# Designing a nanobody against Bacillus Toyonsin

Toyonsin target sequence: MINTAWKIIKALQKYGTKAYNVIKKGGQAMYDSFMAAKAKGWTHAAWWLVEHGSTLGTFYDLLKAAGLID

Starting nanobody (both chains are numbered sequentially): QVQLVESGGGSVQAGGSLRLSCAASGSTISTYVMAWFRQAPGKGREGVAVIDGGFLLSDAVKGRFTISQDNAKNTLYLQMNSLKPEDTAMYYCAATDKGRYYRILRSSENYPYWGQGTQVTVSS

Predicted structure:
């Protein structure tokens, strides 16, 4: 789970806008909540994903389907 | 099943360093989510660091502490640098089974296995 959170974060850092647009497809409310956590820093974003497993799973699946996570 | 024993606590001046160890027996720590918690007098147990492949640190210790594990020695570590008086607490090693369902890994109630703790005291 922690490794999955960091894979998502690394994809966001590596692919920028492309990756953000991909995870936004999971829903605006979920995206907005994650972005609020990210605004506090990447460590907060990682903790948030670990504590919100349905969103972590959704973001991972979206990014993997888009080819942005191995 | 898994038994956990902490060591390495002690008294140190502010700015100093300590390395805590948690020796595990009865089971292999690589099959668990491992964590460090701490409890200061009159407070609840506070999550410090969690490791499960990757790791996470609390804001209070980010940049100063490092969590690691040595699977060959079946031992969890907490390297504590730039210690502050507010780091004074009993430090606990904890383990929970790797699960399919997500748990709040900073919450002590999600950890069934605990060591007895090691005291860290930081004087100003």
């Amino acid at each position: 789970m922690i490794n999955t959170a960091w894979k998502i974060i690394k994809a966001l850092q590596k692919y920028g806008t492309k990756a953000y647009n991909v995870i936004k497809k999971g829903g605006q409310a979920m995206y907005d909540s994650f972005m609020a956590a990210k605004a506090k820093g990447w460590t907060h974003a990682a903790w948030w994903l670990v504590e919100h497993g349905s969103t972590l799973g959704t973001f991972y699946d979206l990014l993997k389907a888009a080819g942005l996570i191995d | 099943q898994v038994q956990l024993v902490e060591s390495g606590g002690g008294s140190v001046q502010a700015g100093g360093s300590l390395r805590l160890s948690c020796a595990a027996s009865g089971s292999t720590i690589s099959t668990y989510v491992m964590a460090w918690f701490r409890q200061a007098p009159g407070k609840g147990r506070e999550g410090v660091a969690v490791i499960d492949g990757g790791f996470l640190l609390s804001d209070a210790v980010k940049g100063r502490f490092t969590i690691s594990q040595d699977n060959a020695k079946n031992t969890l570590y907490l390297q504590m640098n730039s210690l502050k008086p507010e780091d004074t607490a009993m430090y606990y090693c904890a383990a929970t089974d790797k699960g399919r369902y997500y748990r709040i890994l900073r919450s002590s109630e999600n950890y069934p296995y605990w060591g007895q703790g090691t005291q860290v005291t930081v004087s100003s």

All structures and binding outcomes here come from computation, not experiment.

## Variant 1

Q: Binder Asp59 (CDR2) hydrogen-bonds to target His44, and binder Leu105 (CDR3) packs against target Val50. What is Asp59→Glu + Leu105→Ser likely to do to binding?

A: Likely little, so the starting design stays. Glu59 rests against His44, and Ser105 only grazes the target. Binder Ile104 gains contacts with target Met1, Ile2 and Val50, perhaps compensating.

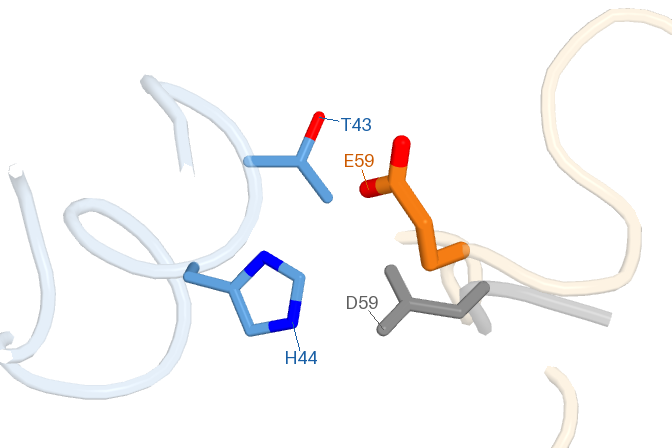
Asp59→Glu beside target Thr43 and His44, with the old side chain gray, the new one orange and target residues blue. Each close-up shows one of several predicted models, with close polar atoms joined by dashes; only those that persist from model to model count as bonds in the text.

## Variant 2

Q: Binder Tyr102 (CDR3) lies against target Met1 and Gly53. Does Asp59→Glu + Tyr102→Arg hurt or help binding?

A: Neither, in the prediction. Glu59 hydrogen-bonds to target Thr43, while Arg102 merely brushes target Val50. The aromatic ring seems dispensable.

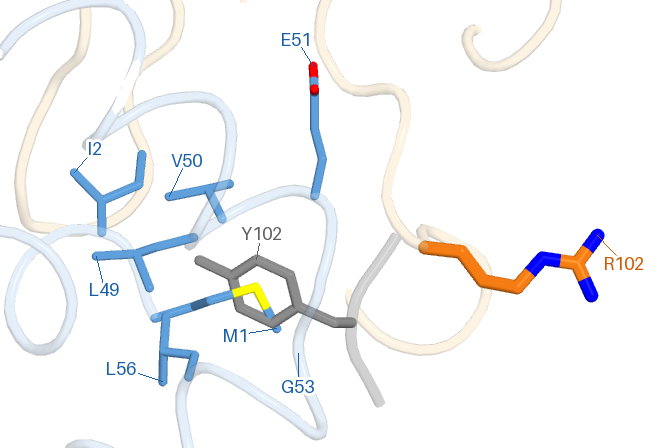
Tyr102→Arg near target Met1, Val50, Glu51 and Gly53.

## Variant 3

Q: Binder Arg106 (CDR3) lies against target Trp47 and forms a salt bridge with Glu51. Where does Leu105→Lys + Arg106→Phe belong: stronger binder, weaker binder or no change?

A: Weaker binder, as predicted, with no reliable pose. Phenylalanine cannot form the salt bridge, and lysine brings charge to a hydrophobic contact. Either could be responsible.

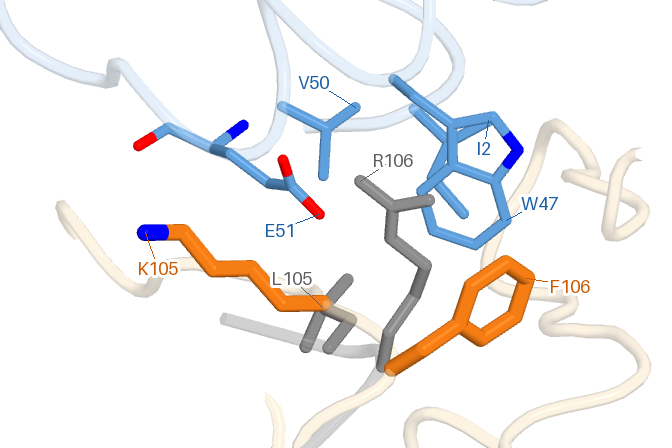
Leu105→Lys + Arg106→Phe overlaid on the earlier pose, near target Trp47, Val50 and Glu51.

## Variant 4

Q: Binder Asp97 (CDR3) makes no consistent target contact. What is the expected effect of Asp97→Thr + Tyr102→Gly + Leu105→Ile?

A: Essentially no effect is expected. Thr97 stays clear of the target and Gly102 skims it. Ile105 meets target Trp47 and Val50, apparently preserving leucine's hydrophobic role.

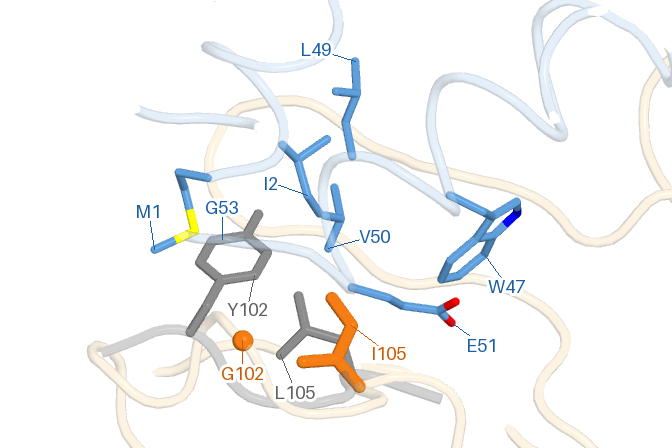
Tyr102→Gly + Leu105→Ile near target Met1, Trp47 and Val50.

## Variant 5

Q: Binder Gly99 (CDR3) has no lasting contact, whereas Leu105 touches target Val50. What is Gly99→Ile + Leu105→Phe likely to do to binding?

A: Likely diminish it, and no dependable pose emerges. The ring may crowd the interface, or isoleucine may restrict the loop.

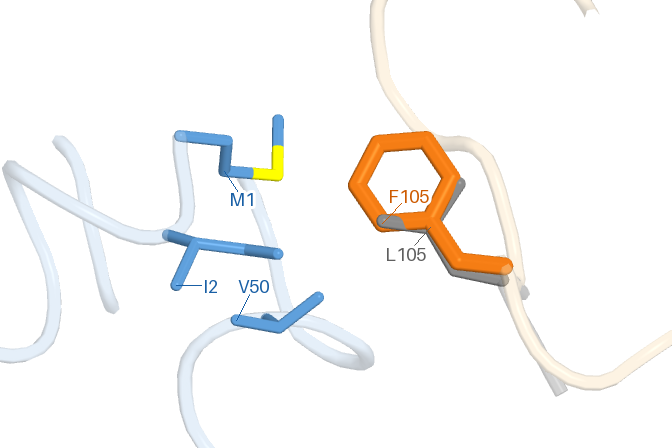
Leu105→Phe near target Met1, Ile2 and Val50.

## Variant 6

Q: Binder Leu56 (CDR2) nestles among target Ile2, Trp6, Ala46, Trp47 and Val50. Does Leu56→Ile + Tyr102→Gly + Leu105→Ile hurt or help?

A: Neither, by the computation. Ile56 keeps those contacts except Trp6, and Ile105 again meets Trp47 and Val50. This hydrophobic patch seems to accept either isomer.

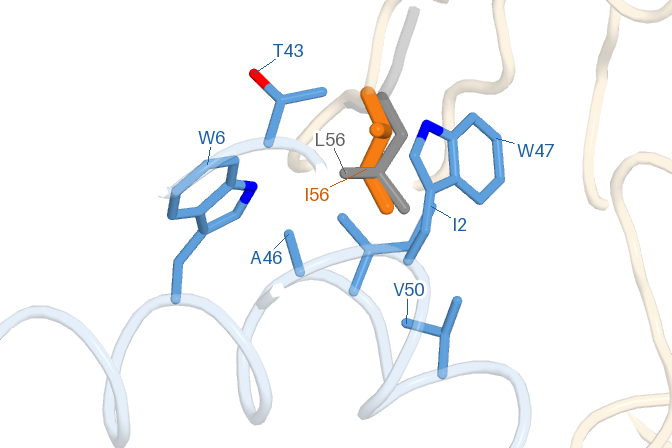
Leu56→Ile among target Ile2, Trp6, Ala46, Trp47 and Val50.

## Variant 7

Q: In CDR2, binder Asp52 grazes target Met1, Ile2 and Asn3, and binder Phe55's backbone hydrogen-bonds to target Trp6. Is Asp52→Gln + Phe55→Leu a stronger binder, a weaker one or unchanged?

A: A weaker binder is predicted, with its placement uncertain. Leucine could make the same backbone bond, so the contacts do not explain the loss.

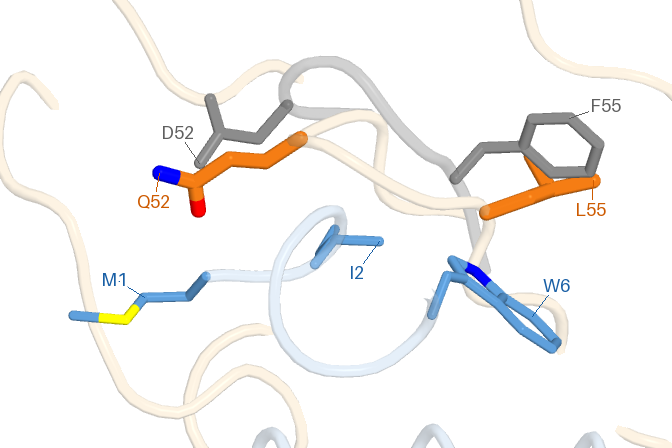
Asp52→Gln + Phe55→Leu overlaid on the earlier pose, near target Met1, Ile2 and Trp6.

## Variant 8

Q: Binder Arg100 (CDR3) has no regular target partner, while Tyr102 touches target Met1 and Gly53. What effect is expected from Arg100→Pro + Tyr102→Gln?

A: Practically none is expected. Pro100 stays out of contact and Gln102 touches the target only lightly, again suggesting that the tyrosine adds little.

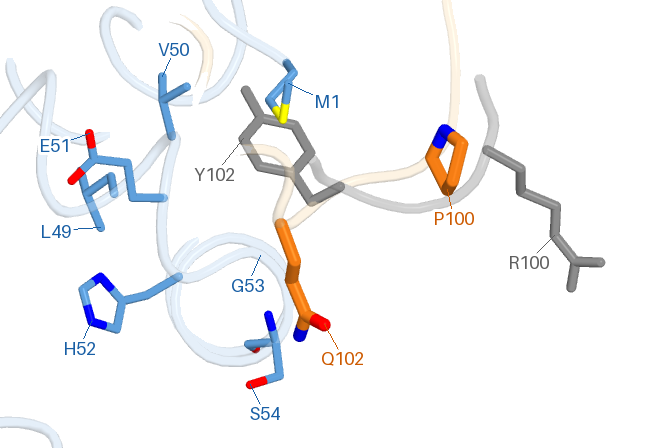
Tyr102→Gln + Arg100→Pro near target Met1, Val50 and Gly53.

## Variant 9

Q: Binder Leu56 fills the hydrophobic patch, Leu57's backbone bonds to target Trp47, and Asp59 bonds to target His44. What is Leu56→Phe + Leu57→Asn + Asp59→Glu likely to do to binding?

A: Likely diminish it, leaving no trustworthy pose. Glu59 is tolerated in earlier variants, so suspicion falls on the bulkier Phe56 or polar Asn57.

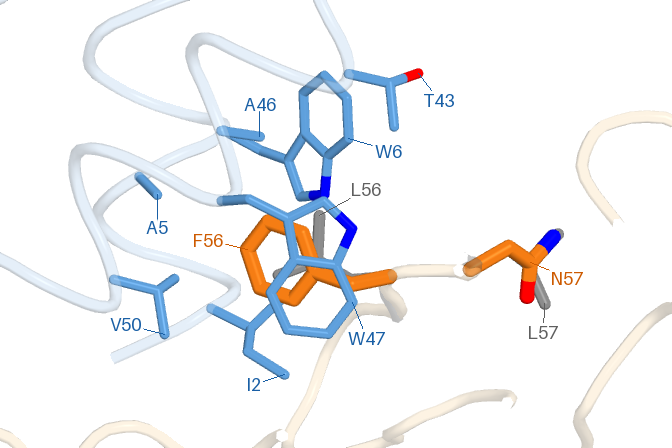
Leu56→Phe + Leu57→Asn overlaid on the earlier pose, near target Ile2, Trp6 and Trp47.

## Variant 10

Q: In CDR3, binder Tyr101 makes no stable contact and Ile104 leans on target Glu51. Does Leu56→Ile + Tyr101→Asp + Ile104→Gly hurt or help?

A: It helps in the prediction, and this becomes the best design so far. Ile56 contacts target Ile2, Trp6, Ala46 and Trp47, Asp101 grazes Met1, and Gly104 loses contact. Binder Asp59 gains a hydrogen bond to target Thr43, Leu105 shifts from target Val50 to Trp47, and Leu57 loses its backbone bond. The interface may settle better, but no single swap can be credited.

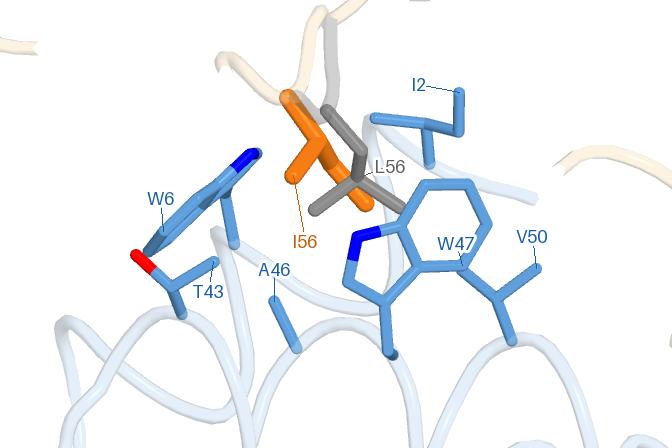
Leu56→Ile among target Ile2, Trp6, Ala46 and Trp47.

## Variant 11

Q: Binder Asp52 and Gly53 graze target Ile2 and Asn3 respectively, and Ile56 occupies the hydrophobic patch. Is Asp52→Gly + Gly53→Leu + Ile56→Thr stronger, weaker or unchanged?

A: A much weaker binder is predicted, without a reliable pose. Threonine's hydroxyl probably suits the patch poorly, though the other swaps may also disturb CDR2.

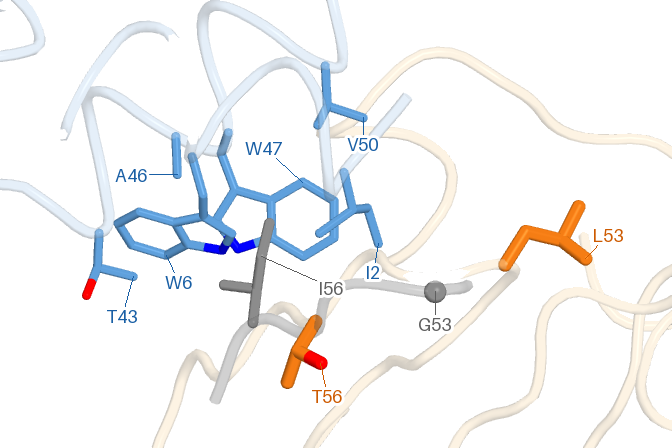
Ile56→Thr + Gly53→Leu overlaid on the earlier pose, near target Ile2, Trp6 and Trp47.

## Variant 12

Q: Binder Gly53 lies just within reach of target Asn3, and Gly99 has no steady partner. What is the expected effect of Gly53→Asp + Gly99→Ser?

A: It is expected to enhance binding, and both swaps carry forward. Asp53 hydrogen-bonds to the backbone of target Met1, Ile2 and Asn3, while Ser99 stays out of contact. A carboxylate suits the exposed NH groups where a helix begins, making Asp53 the likelier cause.

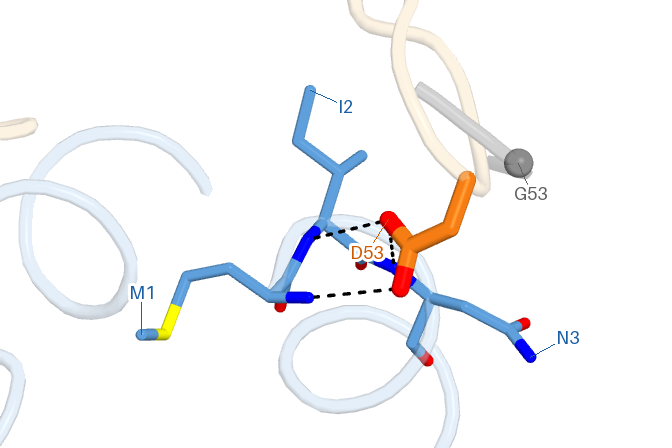
Gly53→Asp beside target Met1, Ile2 and Asn3.

## Variant 13

Q: Binder Asp53 now caps that target helix, and Ser99 sits off the interface. What is Asp53→Gly + Ser99→Asn likely to do to binding?

A: Likely diminish it. The cap disappears and Asn99 finds no partner. Binder Gly54 gains a backbone bond to target Asn3, apparently too little to compensate.

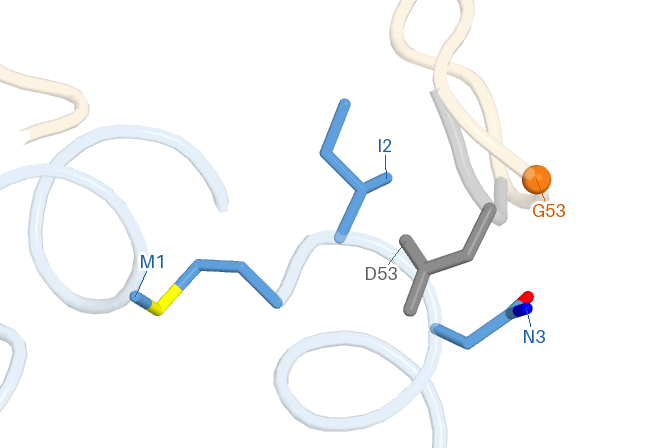
Asp53→Gly beside target Met1, Ile2 and Asn3.

## Variant 14

Q: Binder Tyr102 now rests on target Met1 and Val50. Does Tyr102→Gly alone hurt or help?

A: It is predicted to help, giving a new best design so far. Gly102 forms a backbone-to-backbone hydrogen bond with target Val50, perhaps because the loop can approach more closely. That bond is absent in variants 4 and 6, so the benefit seems to depend on the surrounding residues.

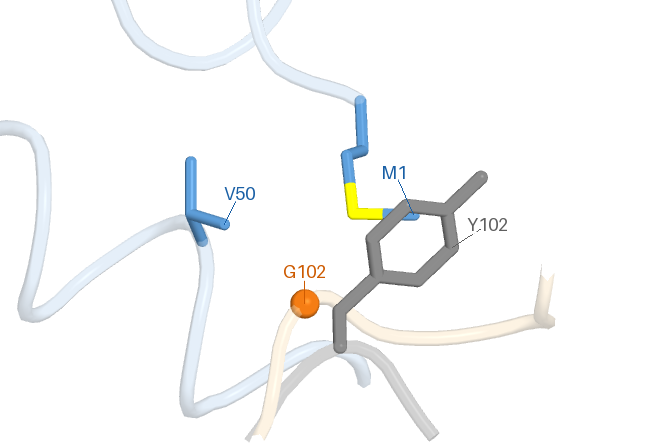
Tyr102→Gly near target Met1 and Val50.

## Variant 15

Q: Binder Phe55's backbone bonds to target Trp6, while Leu57 grazes target Thr43 and Asp59 hydrogen-bonds to it. Is Phe55→Lys + Leu57→Val + Asp59→Phe stronger, weaker or unchanged?

A: Far weaker in the prediction, with no convincing pose. Phe59's side chain cannot accept a hydrogen bond from Thr43, although any of these swaps could contribute.

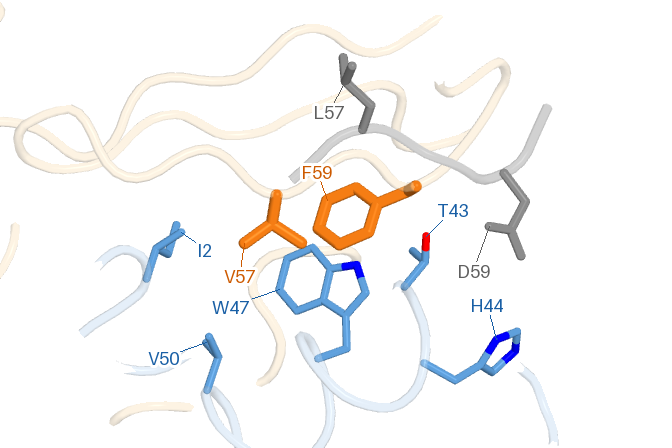
Asp59→Phe + Leu57→Val overlaid on the earlier pose, near target Thr43, His44 and Trp47.

## Variant 16

Q: Binder Asp53 bonds to the backbone of target Met1, Ile2 and Asn3. What effect is expected from Asp53→Val?

A: It is expected to diminish binding sharply. Val53 still lies against Asn3 but loses the hydrogen bonds. This lone swap suggests that the site needs an acceptor more than it needs filling.

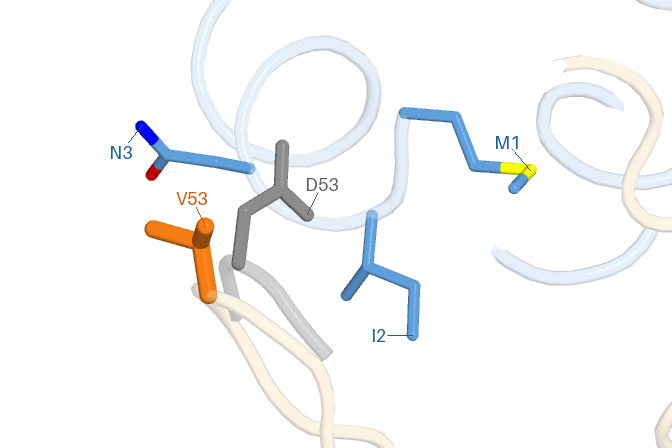
Asp53→Val beside target Met1, Ile2 and Asn3.

## Variant 17

Q: Binder Asp59 sits against target Thr43 and hydrogen-bonds to it. What is Asp59→Ala likely to do to binding?

A: Likely diminish it greatly. Ala59 only brushes Thr43 and His44, and binder Lys62 also loses its bond to Thr43. Binder Ile56 trades target Trp6 for Val50, and Leu105 leaves Trp47. The carboxylate appears to position the wider interface.

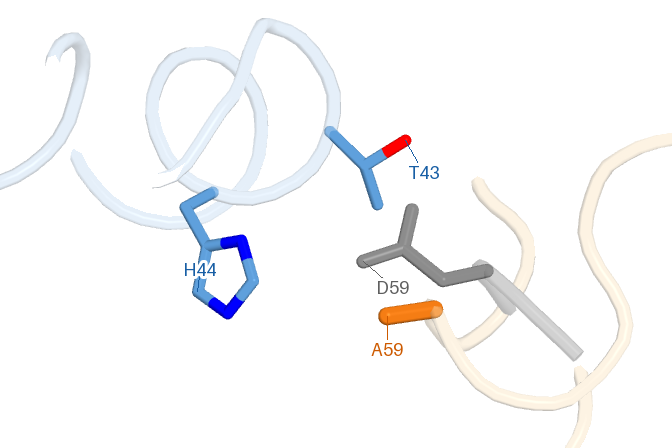
Asp59→Ala beside target Thr43 and His44.

## Variant 18

Q: Binder Asp53 caps the helix, Asp101 skims target Met1, Val50 and Gly53, and Gly102 bonds to target Val50. Does Asp53→Gly + Asp101→Ile + Gly102→Tyr hurt or help?

A: It hurts badly in the prediction. Tyr102 meets Met1, Ile101 makes no lasting contact, and binder Ile56 loses Trp6. Losing both the cap and the Val50 bond probably explains much of the drop.

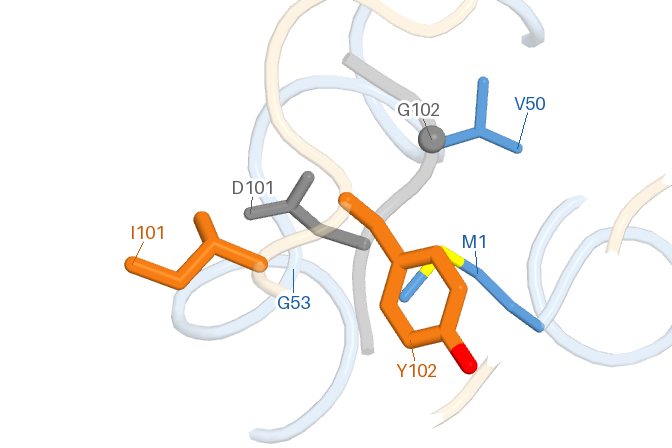
Gly102→Tyr + Asp101→Ile near target Met1, Val50 and Gly53.

## Variant 19

Q: Binder Arg103 (CDR3) lies against target Glu51. Is Arg103→Phe stronger, weaker or unchanged?

A: A weaker binder is predicted. Phe103 only grazes target Val50 and Glu51. A flexible, positive side chain probably suits this acidic neighbor better, even without a salt bridge.

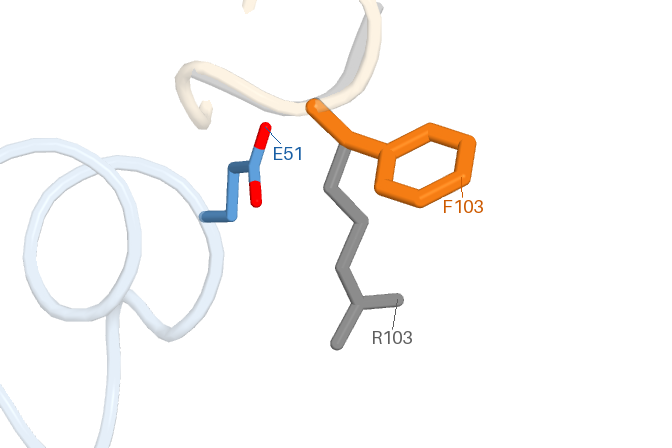
Arg103→Phe beside target Glu51.

## The best design overall

Variant 14 carries Gly53→Asp + Leu56→Ile + Gly99→Ser + Tyr101→Asp + Tyr102→Gly + Ile104→Gly. It is predicted to bind far better than the starting design, with a confidently modelled interface.

Final sequence: QVQLVESGGGSVQAGGSLRLSCAASGSTISTYVMAWFRQAPGKGREGVAVIDDGFILSDAVKGRFTISQDNAKNTLYLQMNSLKPEDTAMYYCAATDKSRDGRGLRSSENYPYWGQGTQVTVSS

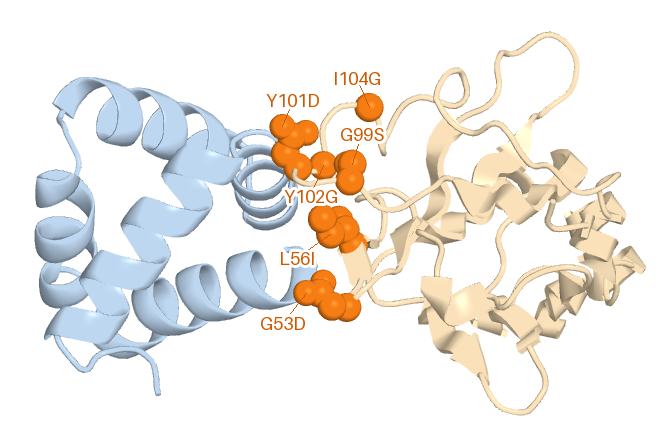
The final complex, with the target pale blue, the binder pale orange and the changed side chains as orange spheres.

## What Toyonsin wants from a binder

The predictions favor an aliphatic side chain between two acidic anchors in CDR2. Binder position 56 takes isoleucine or leucine against target Ile2, Trp6, Ala46 and Trp47. Asp53 caps the target's first helix, and Asp59 bonds to target Thr43 alongside framework Lys62. Glutamate also seems acceptable at 59.

In CDR3, they favor Gly102 for its backbone bond to target Val50, leucine or isoleucine at 105 against Trp47, and arginines at 103 and 106 facing Glu51.

The clearest things to avoid are nonpolar replacements for Asp53, Asp59 or Arg103. Phenylalanine or threonine at 56, phenylalanine or lysine at 105, and changes at 52, 55, 57 or 106 also accompany weaker predicted binding, but only in combination with other swaps.